A nanobody against the bacterial sulfurtransferase subunit TusB

The site on TusB posed a problem of mixed chemistry. Acidic and basic side chains lay close together on its helices, beside a strand offering both leucines and backbone hydrogen bonding, so a binder had to accommodate opposite charges and nonpolar surface within a small area. Every structure here was predicted, and every effect comes from a model's scoring of the interface, with no experiment to confirm it.

Target sequence: MLHIVKKSPYESSALNNAINYIRQGDIMLLTEDGVYAAKKGGKFSNLINEVLQKNHVYCLLADAKARGILESEVIENVKLLDYNGFVEKVVEHNPMTWA

Starting nanobody: QVQLQESGGGLVQAGGSLRLSCAASGNIRSIHVMGWYRQAPGKERELVASIIKSGGTNYADSVKGRFTISRDNAKNTVYLQMNSLKPEDTAVYYCAAGNAFYEDPANIKEDDYDYWGQGTQVTVSS

Here is the predicted structure of the unmutated complex.
């Protein structure tokens, strides 16, 4: 299963709700304002690091760039995807969106 | 889905050269990182070289100056030119590819590679 998180963790429970449903073998993708969860040293970095212990976490590159988040400012082991990489993950997994 | 097929391995005398090839098929537009790993008997798999879509490269210290990684994006193929081969280079060589985006190939980690080939044996005799 692919868990797509679109809402900021500062303004929504979307991230926490996705974490409650994520299972072994599932992946998480941070898109739109959800990319703020991926910022190094942020309020949610420990929560993302806990998810990373069991699951791959991806962040859409275009959405991070649009919000001024540099590659160097993304939590270590969160993986950046361009649009083609995003499409491949959607093809390989069943998507569920958390807004 | 992406599939990888290595070729070009074999037996060669020390000081010789080999060129490995790895052809990718499937959703190849999704691939950003490609690389070569090797595993000798009884040892852990190790990075040999990596390359990103824009052409940036990274090498293990043990192969710098002797090996060259290159990529033909039109053919979706990665190459490893291996010169001045030593018996210590004897291993199974694995092609790997992944979707993760990097600007600096030195930052690529082994778990960034989503797809792996079957491996090709390289044997360097004294």
């Amino acid at each position: 299963m692919l868990h797509i998180v679109k809402k900021s963790p500062y303004e929504s429970s979307a991230l926490n709700n996705a974490i409650n449903y994520i299972r072994q073998g599932d992946i998480m993708l941070l898109t739109e304002d959800g990319v703020y969860a991926a910022k190094k040293g942020g309020k949610f970095s420990n929560l993302i690091n806990e998810v990373l212990q069991k699951n791959h976490v991806y962040c859409l590159l275009a959405d991070a760039k649009a919000r001024g988040i540099l590659e160097s400012e993304v939590i270590e082991n969160v993986k950046l995807l361009d649009y083609n990489g995003f499409v491949e993950k959607v093809v390989e997994h069943n998507p569920m969106t958390w807004a | 889905q992406v599939q990888l097929q290595e070729s070009g391995g074999g037996l060669v005398q020390a000081g010789g050269s080999l060129r490995l090839s790895c052809a990718a098929s499937g959703n190849i537009r999704s691939i950003h990182v490609m690389g070569w790993y090797r595993q000798a008997p009884g040892k852990e798999r190790e990075l040999v070289a990596s390359i990103i879509k824009s052409g940036g490269t990274n090498y293990a210290d043990s192969v710098k100056g002797r090996f060259t990684i290159s990529r033909d994006n039109a053919k979706n193929t990665v190459y490893l030119q291996m010169n001045s081969l030593k018996p210590e280079d004897t291993a199974v060589y694995y092609c790997a590819a992944g979707n993760a985006f990097y600007e600096d190939p030195a930052n690529i980690k082994e778990d960034d590679y989503d797809y792996w080939g079957q491996g090709t044996q390289v044997t360097v005799s004294s």

Numbering is sequential along each chain, without an antibody numbering scheme. In the starting model, the binder's Gln1 and its CDR1 residues Asn27 and Ser30 gathered around the target's Glu88, while CDR1 His32 met the target's Asp82. CDR3 ran along the target strand at Leu80 and supplied aspartates to the target's Lys79 and Lys89. Each variant was built on the current lead, initially this design, and compared with it.

N27D scored far below the starting design. Asn27 in CDR1 had packed against the target's Glu88 and hydrogen-bonded to it, whereas the variant had no reliable pose. Aspartate keeps the shape but replaces a hydrogen-bond donor with a negative charge, which probably made it a poor neighbor for the glutamate.

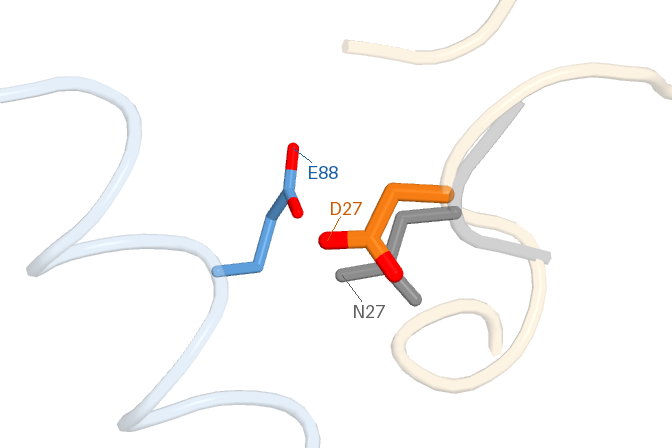
N27D laid onto the earlier design's pose near the target's Glu88, with the old side chain gray, the new one orange and target residues blue. Here and below, any dashes link polar atoms that lie close in one sampled model; only those that persist from model to model count as bonds in the text.

With F101V, predicted affinity increased, and this variant became the current lead. Phe101 in CDR3 had rested on the target's Leu61 and Leu80. Valine kept the backbone-to-backbone hydrogen bond with Leu80 but packed against the target's Leu81 and Asp82 instead. A β-branched residue favors an extended backbone, which may have suited this pairing with the strand.

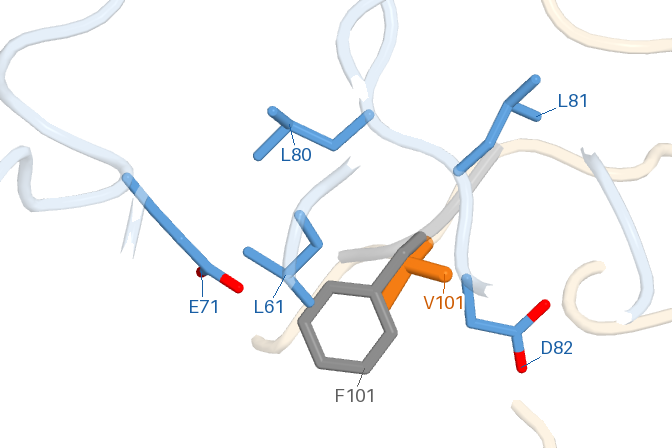
F101V with the target's Leu61, Glu71, Leu80, Leu81 and Asp82.

R29H+S30P, both in CDR1, was expected to be a much weaker binder. Arg29 had only grazed the target's Asn84, and histidine found no consistent partner. Pro30 kept serine's packing on the target's Glu88 and added Asn84. Proline may have constrained the loop unfavorably, but the effects of the two substitutions could not be separated.

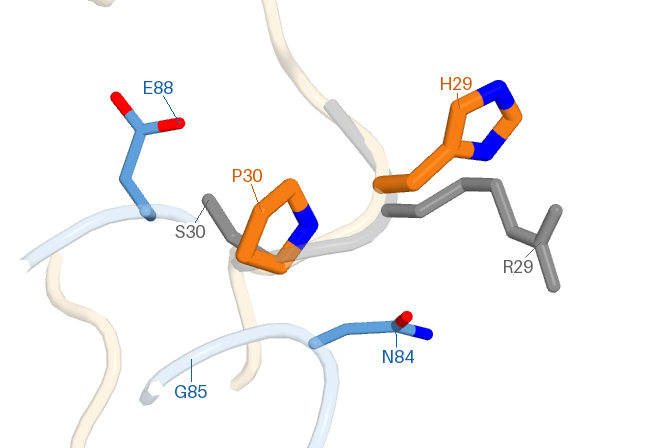
R29H+S30P with the target's Asn84, Gly85 and Glu88.

A100F sharply decreased predicted affinity. Ala100 in CDR3 had sat lightly against the target strand from Lys79 to Leu81. Phenylalanine packed on Lys79, and the binder's Ser30 and Asn99 gained packing on the target's Asn84 and Gly85, respectively, but Val101 lost its contact with Leu81. The ring may have been too bulky to let the loop lie properly along the strand.

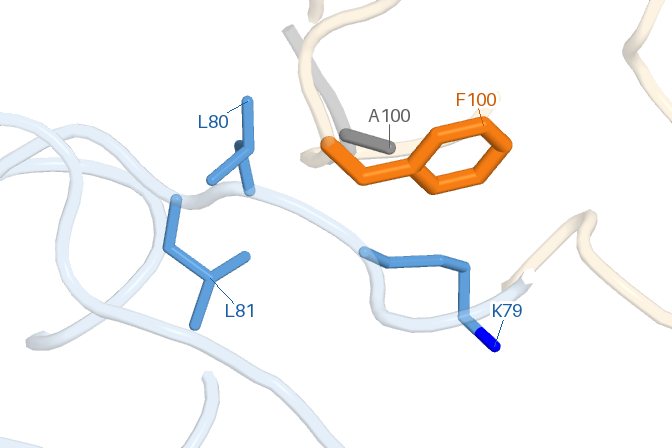
A100F with the target's Lys79, Leu80 and Leu81.

D111Y scored below the current lead. Asp111 in CDR3 had formed a salt bridge with the target's Lys79. Tyrosine hydrogen-bonded to the target's His56, packed on His56, Asn77 and Lys79, and made a backbone hydrogen bond to Lys79, while the binder's Asp114 picked up a salt bridge to that lysine. The broader contact apparently did not compensate for losing a well-placed carboxylate.

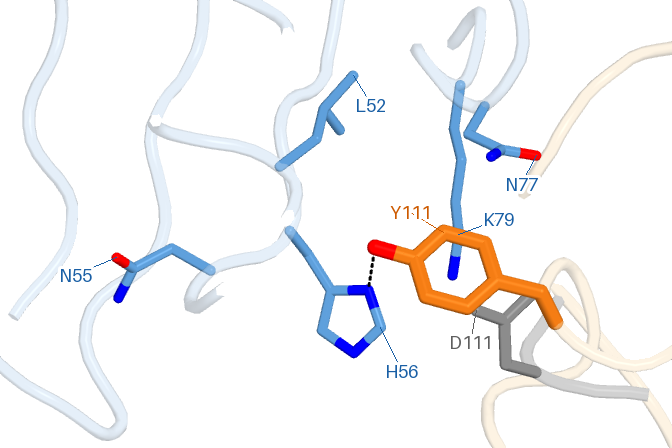
D111Y with the target's Leu52, Asn55, His56, Asn77 and Lys79.

For Y115R, the decrease in predicted affinity was large. Tyr115 in CDR3 had both packed on and hydrogen-bonded to the target's Glu92. Arginine formed salt bridges with Glu92 and Glu88, but the binder's Asn27 lost its hold on Glu88, where Ser30 now made a hydrogen bond. Exposed ion pairs pay a desolvation cost, and these seemed a poor exchange for the ring's packing.

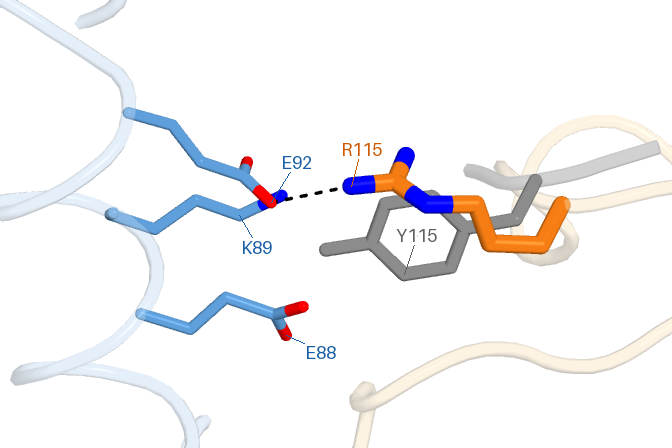
Y115R with the target's Glu88, Lys89 and Glu92.

R29D+H32N, both in CDR1, scored above the current lead and replaced it, so the design now carried these substitutions along with F101V. Asp29, like arginine, merely brushed the target's Asn84. Asn32 preserved histidine's hydrogen bond to the target's Asp82 without its packing. These contacts did not explain the gain, and neither substitution could be credited alone.

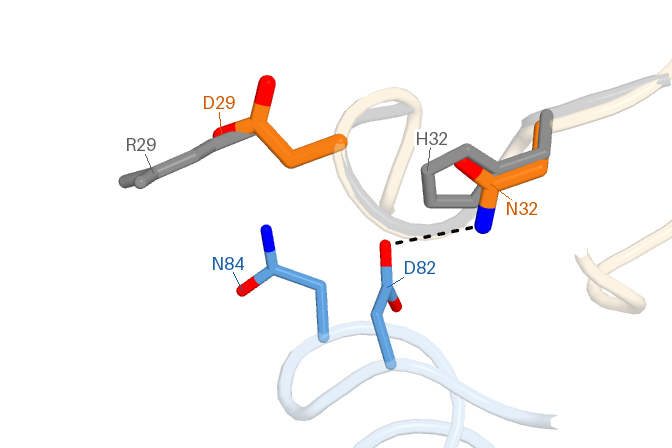
R29D+H32N with the target's Asp82 and Asn84.

A100G was expected to bind much more weakly than this new lead. Glycine still lay near the target's Leu80 and Leu81 but no longer touched Lys79, and the binder's Asp111 lost its salt bridge to that lysine. Removing the methyl group may have loosened CDR3. Taken with the phenylalanine result, this suggested a position needing a small side chain with some backbone restraint.

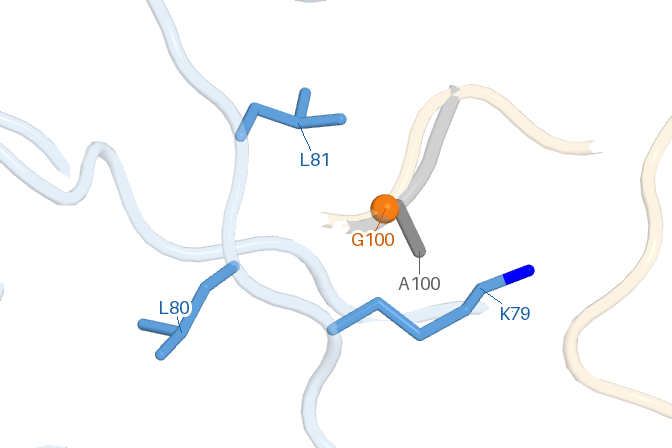
A100G with the target's Lys79, Leu80 and Leu81.

S30N fell far below the current lead in score. Where serine had packed on the target's Glu88, asparagine hydrogen-bonded to it and packed on Asn84. In CDR3, Lys109 gained packing on the target's Glu76, while Asn99 lost its packing on the target's Lys89. The larger CDR1 side chain may have nudged the binder out of its preferred seating.

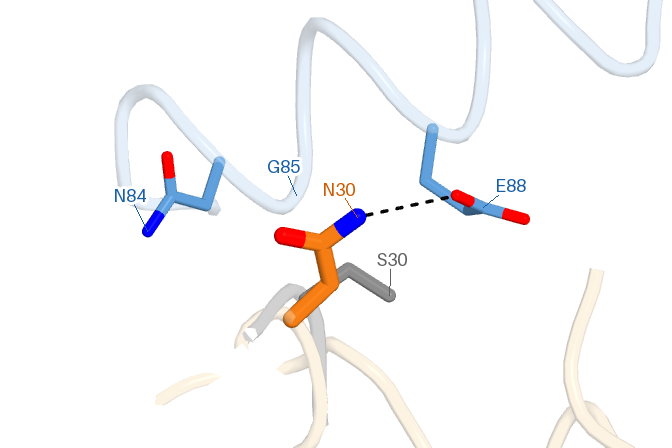
S30N with the target's Asn84, Gly85 and Glu88.

N27F+V101E brought a steep decrease in predicted affinity. No dependable pose emerged to compare with Asn27's contact on the target's Glu88 or Val101's on the strand. Phenylalanine lacks the amide donor, and glutamate could place a negative charge near the target's Asp82, so either might have been responsible.

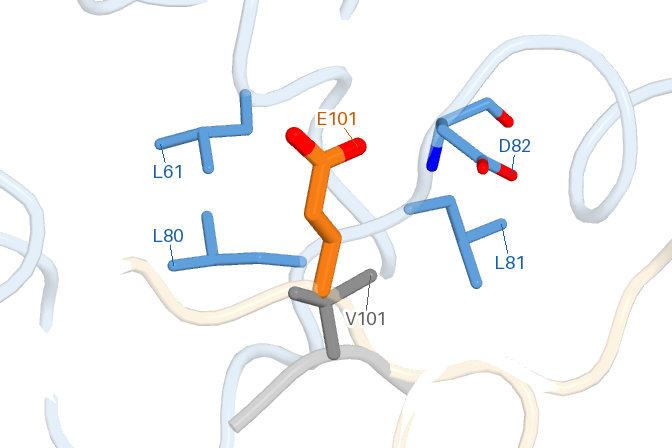
V101E with the target's Leu61, Leu80, Leu81 and Asp82.

V101Y scored about level with the current lead, and valine was retained. Tyrosine kept the backbone hydrogen bond to the target's Leu80 and exchanged packing on Leu81 and Asp82 for Leu61, Glu71 and Leu80. That resembled the original phenylalanine's arrangement, so valine's earlier advantage was probably not a simple matter of size.

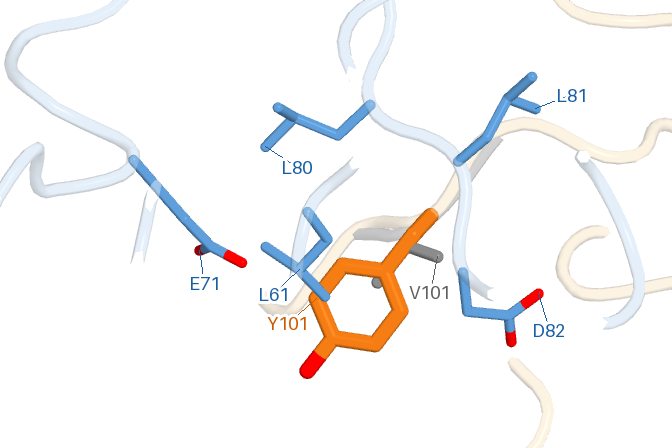
V101Y with the target's Leu61, Glu71, Leu80, Leu81 and Asp82.

N32M was expected to be a weaker binder. Methionine packed on the target's Asp82 but gave up asparagine's hydrogen bond, and the binder's Ser30 gained packing on the target's Asn84. The carboxylate presumably preferred a compact donor to a nonpolar neighbor.

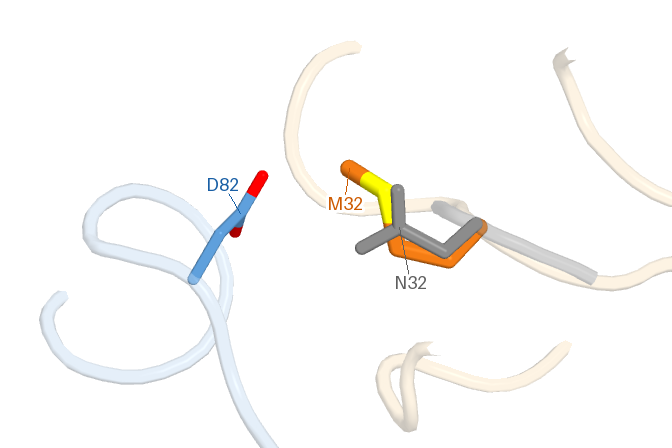
N32M with the target's Asp82.

Predicted affinity decreased greatly with N99D. Asn99 in CDR3 had hydrogen-bonded to and packed on the target's Lys89. Aspartate made a salt bridge with that lysine but also brought its charge close to the target's Glu92, on which the binder's Tyr115 no longer packed. Although Asp111 gained a backbone hydrogen bond to the target's Lys79, repulsion on the helix probably outweighed the gains.

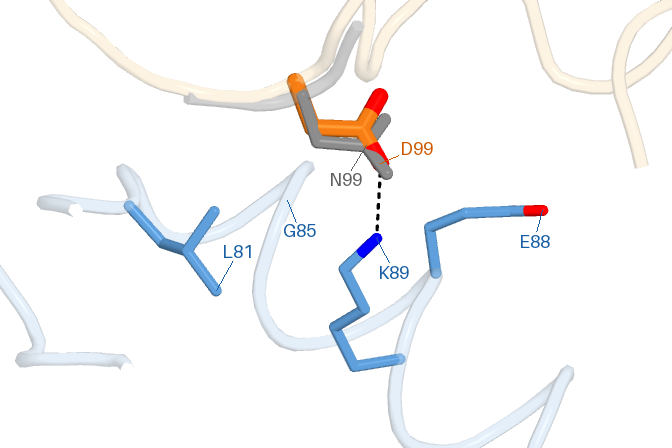
N99D with the target's Leu81, Gly85, Glu88 and Lys89.

D29R+A100G scored far below the current lead. The restored Arg29 hardly touched the target's Asn84, just as aspartate had, and Gly100 again lost touch with the target's Lys79. The binder's Asp111 and Asp112 both lost their salt bridges to that lysine, which took up one with Asp114 and a backbone hydrogen bond with Asp112. Since A100G alone had caused a large drop, this revealed little about position 29.

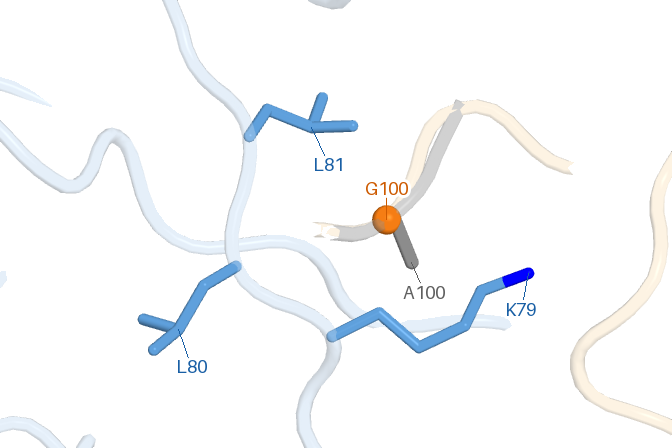
A100G with the target's Lys79, Leu80 and Leu81.

Y115R, now on the lead carrying Asp29 and Asn32, decreased predicted affinity, though less severely than before. Arginine replaced tyrosine's hydrogen bond and packing with a salt bridge to the target's Glu92, and the binder's Asn99 gained packing on the target's Gly85. Asn27 kept its contacts this time, which may explain the milder loss and suggested that tyrosine itself contributed.

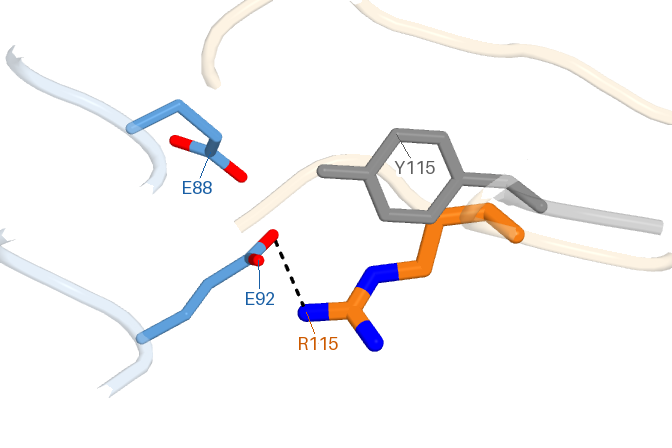
Y115R with the target's Glu88 and Glu92.

N32R was expected to be a far weaker binder. In place of asparagine's hydrogen bond, arginine formed salt bridges with the target's Asp82 and Glu88, and the pose shifted. The binder's Val101, Tyr102 and Glu103 gained contacts with the target's Leu61, Glu71 and Lys65, respectively, while Asn27 and Ser30 came away from Glu88. The long side chain seemed to satisfy the acids at the expense of the rest of CDR1.

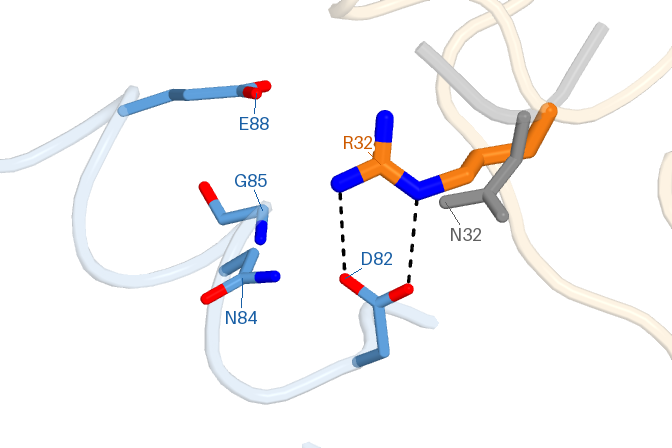
N32R with the target's Asp82, Asn84, Gly85 and Glu88.

N99D+V101P also scored far below the current lead. The model could not place it reliably, leaving no contacts to compare with those of Asn99 on the target's Lys89 and Val101 on the strand. N99D had already been costly alone. Proline lacks a backbone NH and might also have disrupted pairing with the target's Leu80, but its share was unknown.

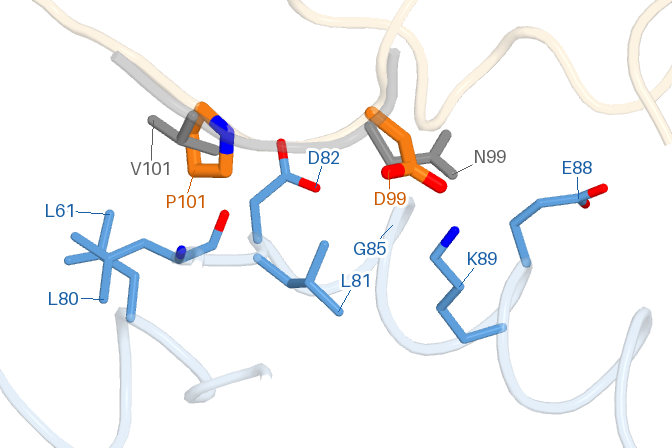
N99D+V101P laid onto the earlier design's pose, with the target's Leu61, Leu80, Leu81, Asp82, Gly85, Glu88 and Lys89.

The best design overall was R29D+H32N+F101V, which scored above the start and had a predicted interface of moderate confidence.

Final nanobody: QVQLQESGGGLVQAGGSLRLSCAASGNIDSINVMGWYRQAPGKERELVASIIKSGGTNYADSVKGRFTISRDNAKNTVYLQMNSLKPEDTAVYYCAAGNAVYEDPANIKEDDYDYWGQGTQVTVSS

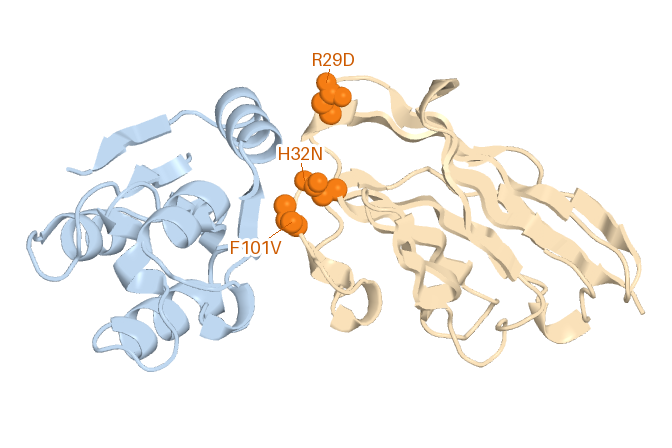
The final complex, with the target pale blue, the binder pale orange and side chains that differ from the start as orange spheres.

The predictions favored compact, neutral polar residues against the target's helical face: Asn27 and Ser30 at Glu88, Asn32 at Asp82 and Asn99 at Lys89. Along the target strand, they favored alanine at binder position 100 and valine or tyrosine at 101, with the backbone hydrogen-bonded to Leu80. Tyr115 suited the target's Glu92 better than arginine did. Among the charges, Asp111 was preferred to tyrosine at the target's Lys79, while Asp112 and Asp114 paired with Lys79 and Lys89 but were never varied.

The models disfavored acids at binder positions 27 and 99, arginine at 32 and 115, methionine at 32, asparagine at 30, and either glycine or a bulky ring at 100. On this closely charged surface, a new salt bridge or broader contact tended to score poorly when it came at the cost of an existing well-placed interaction.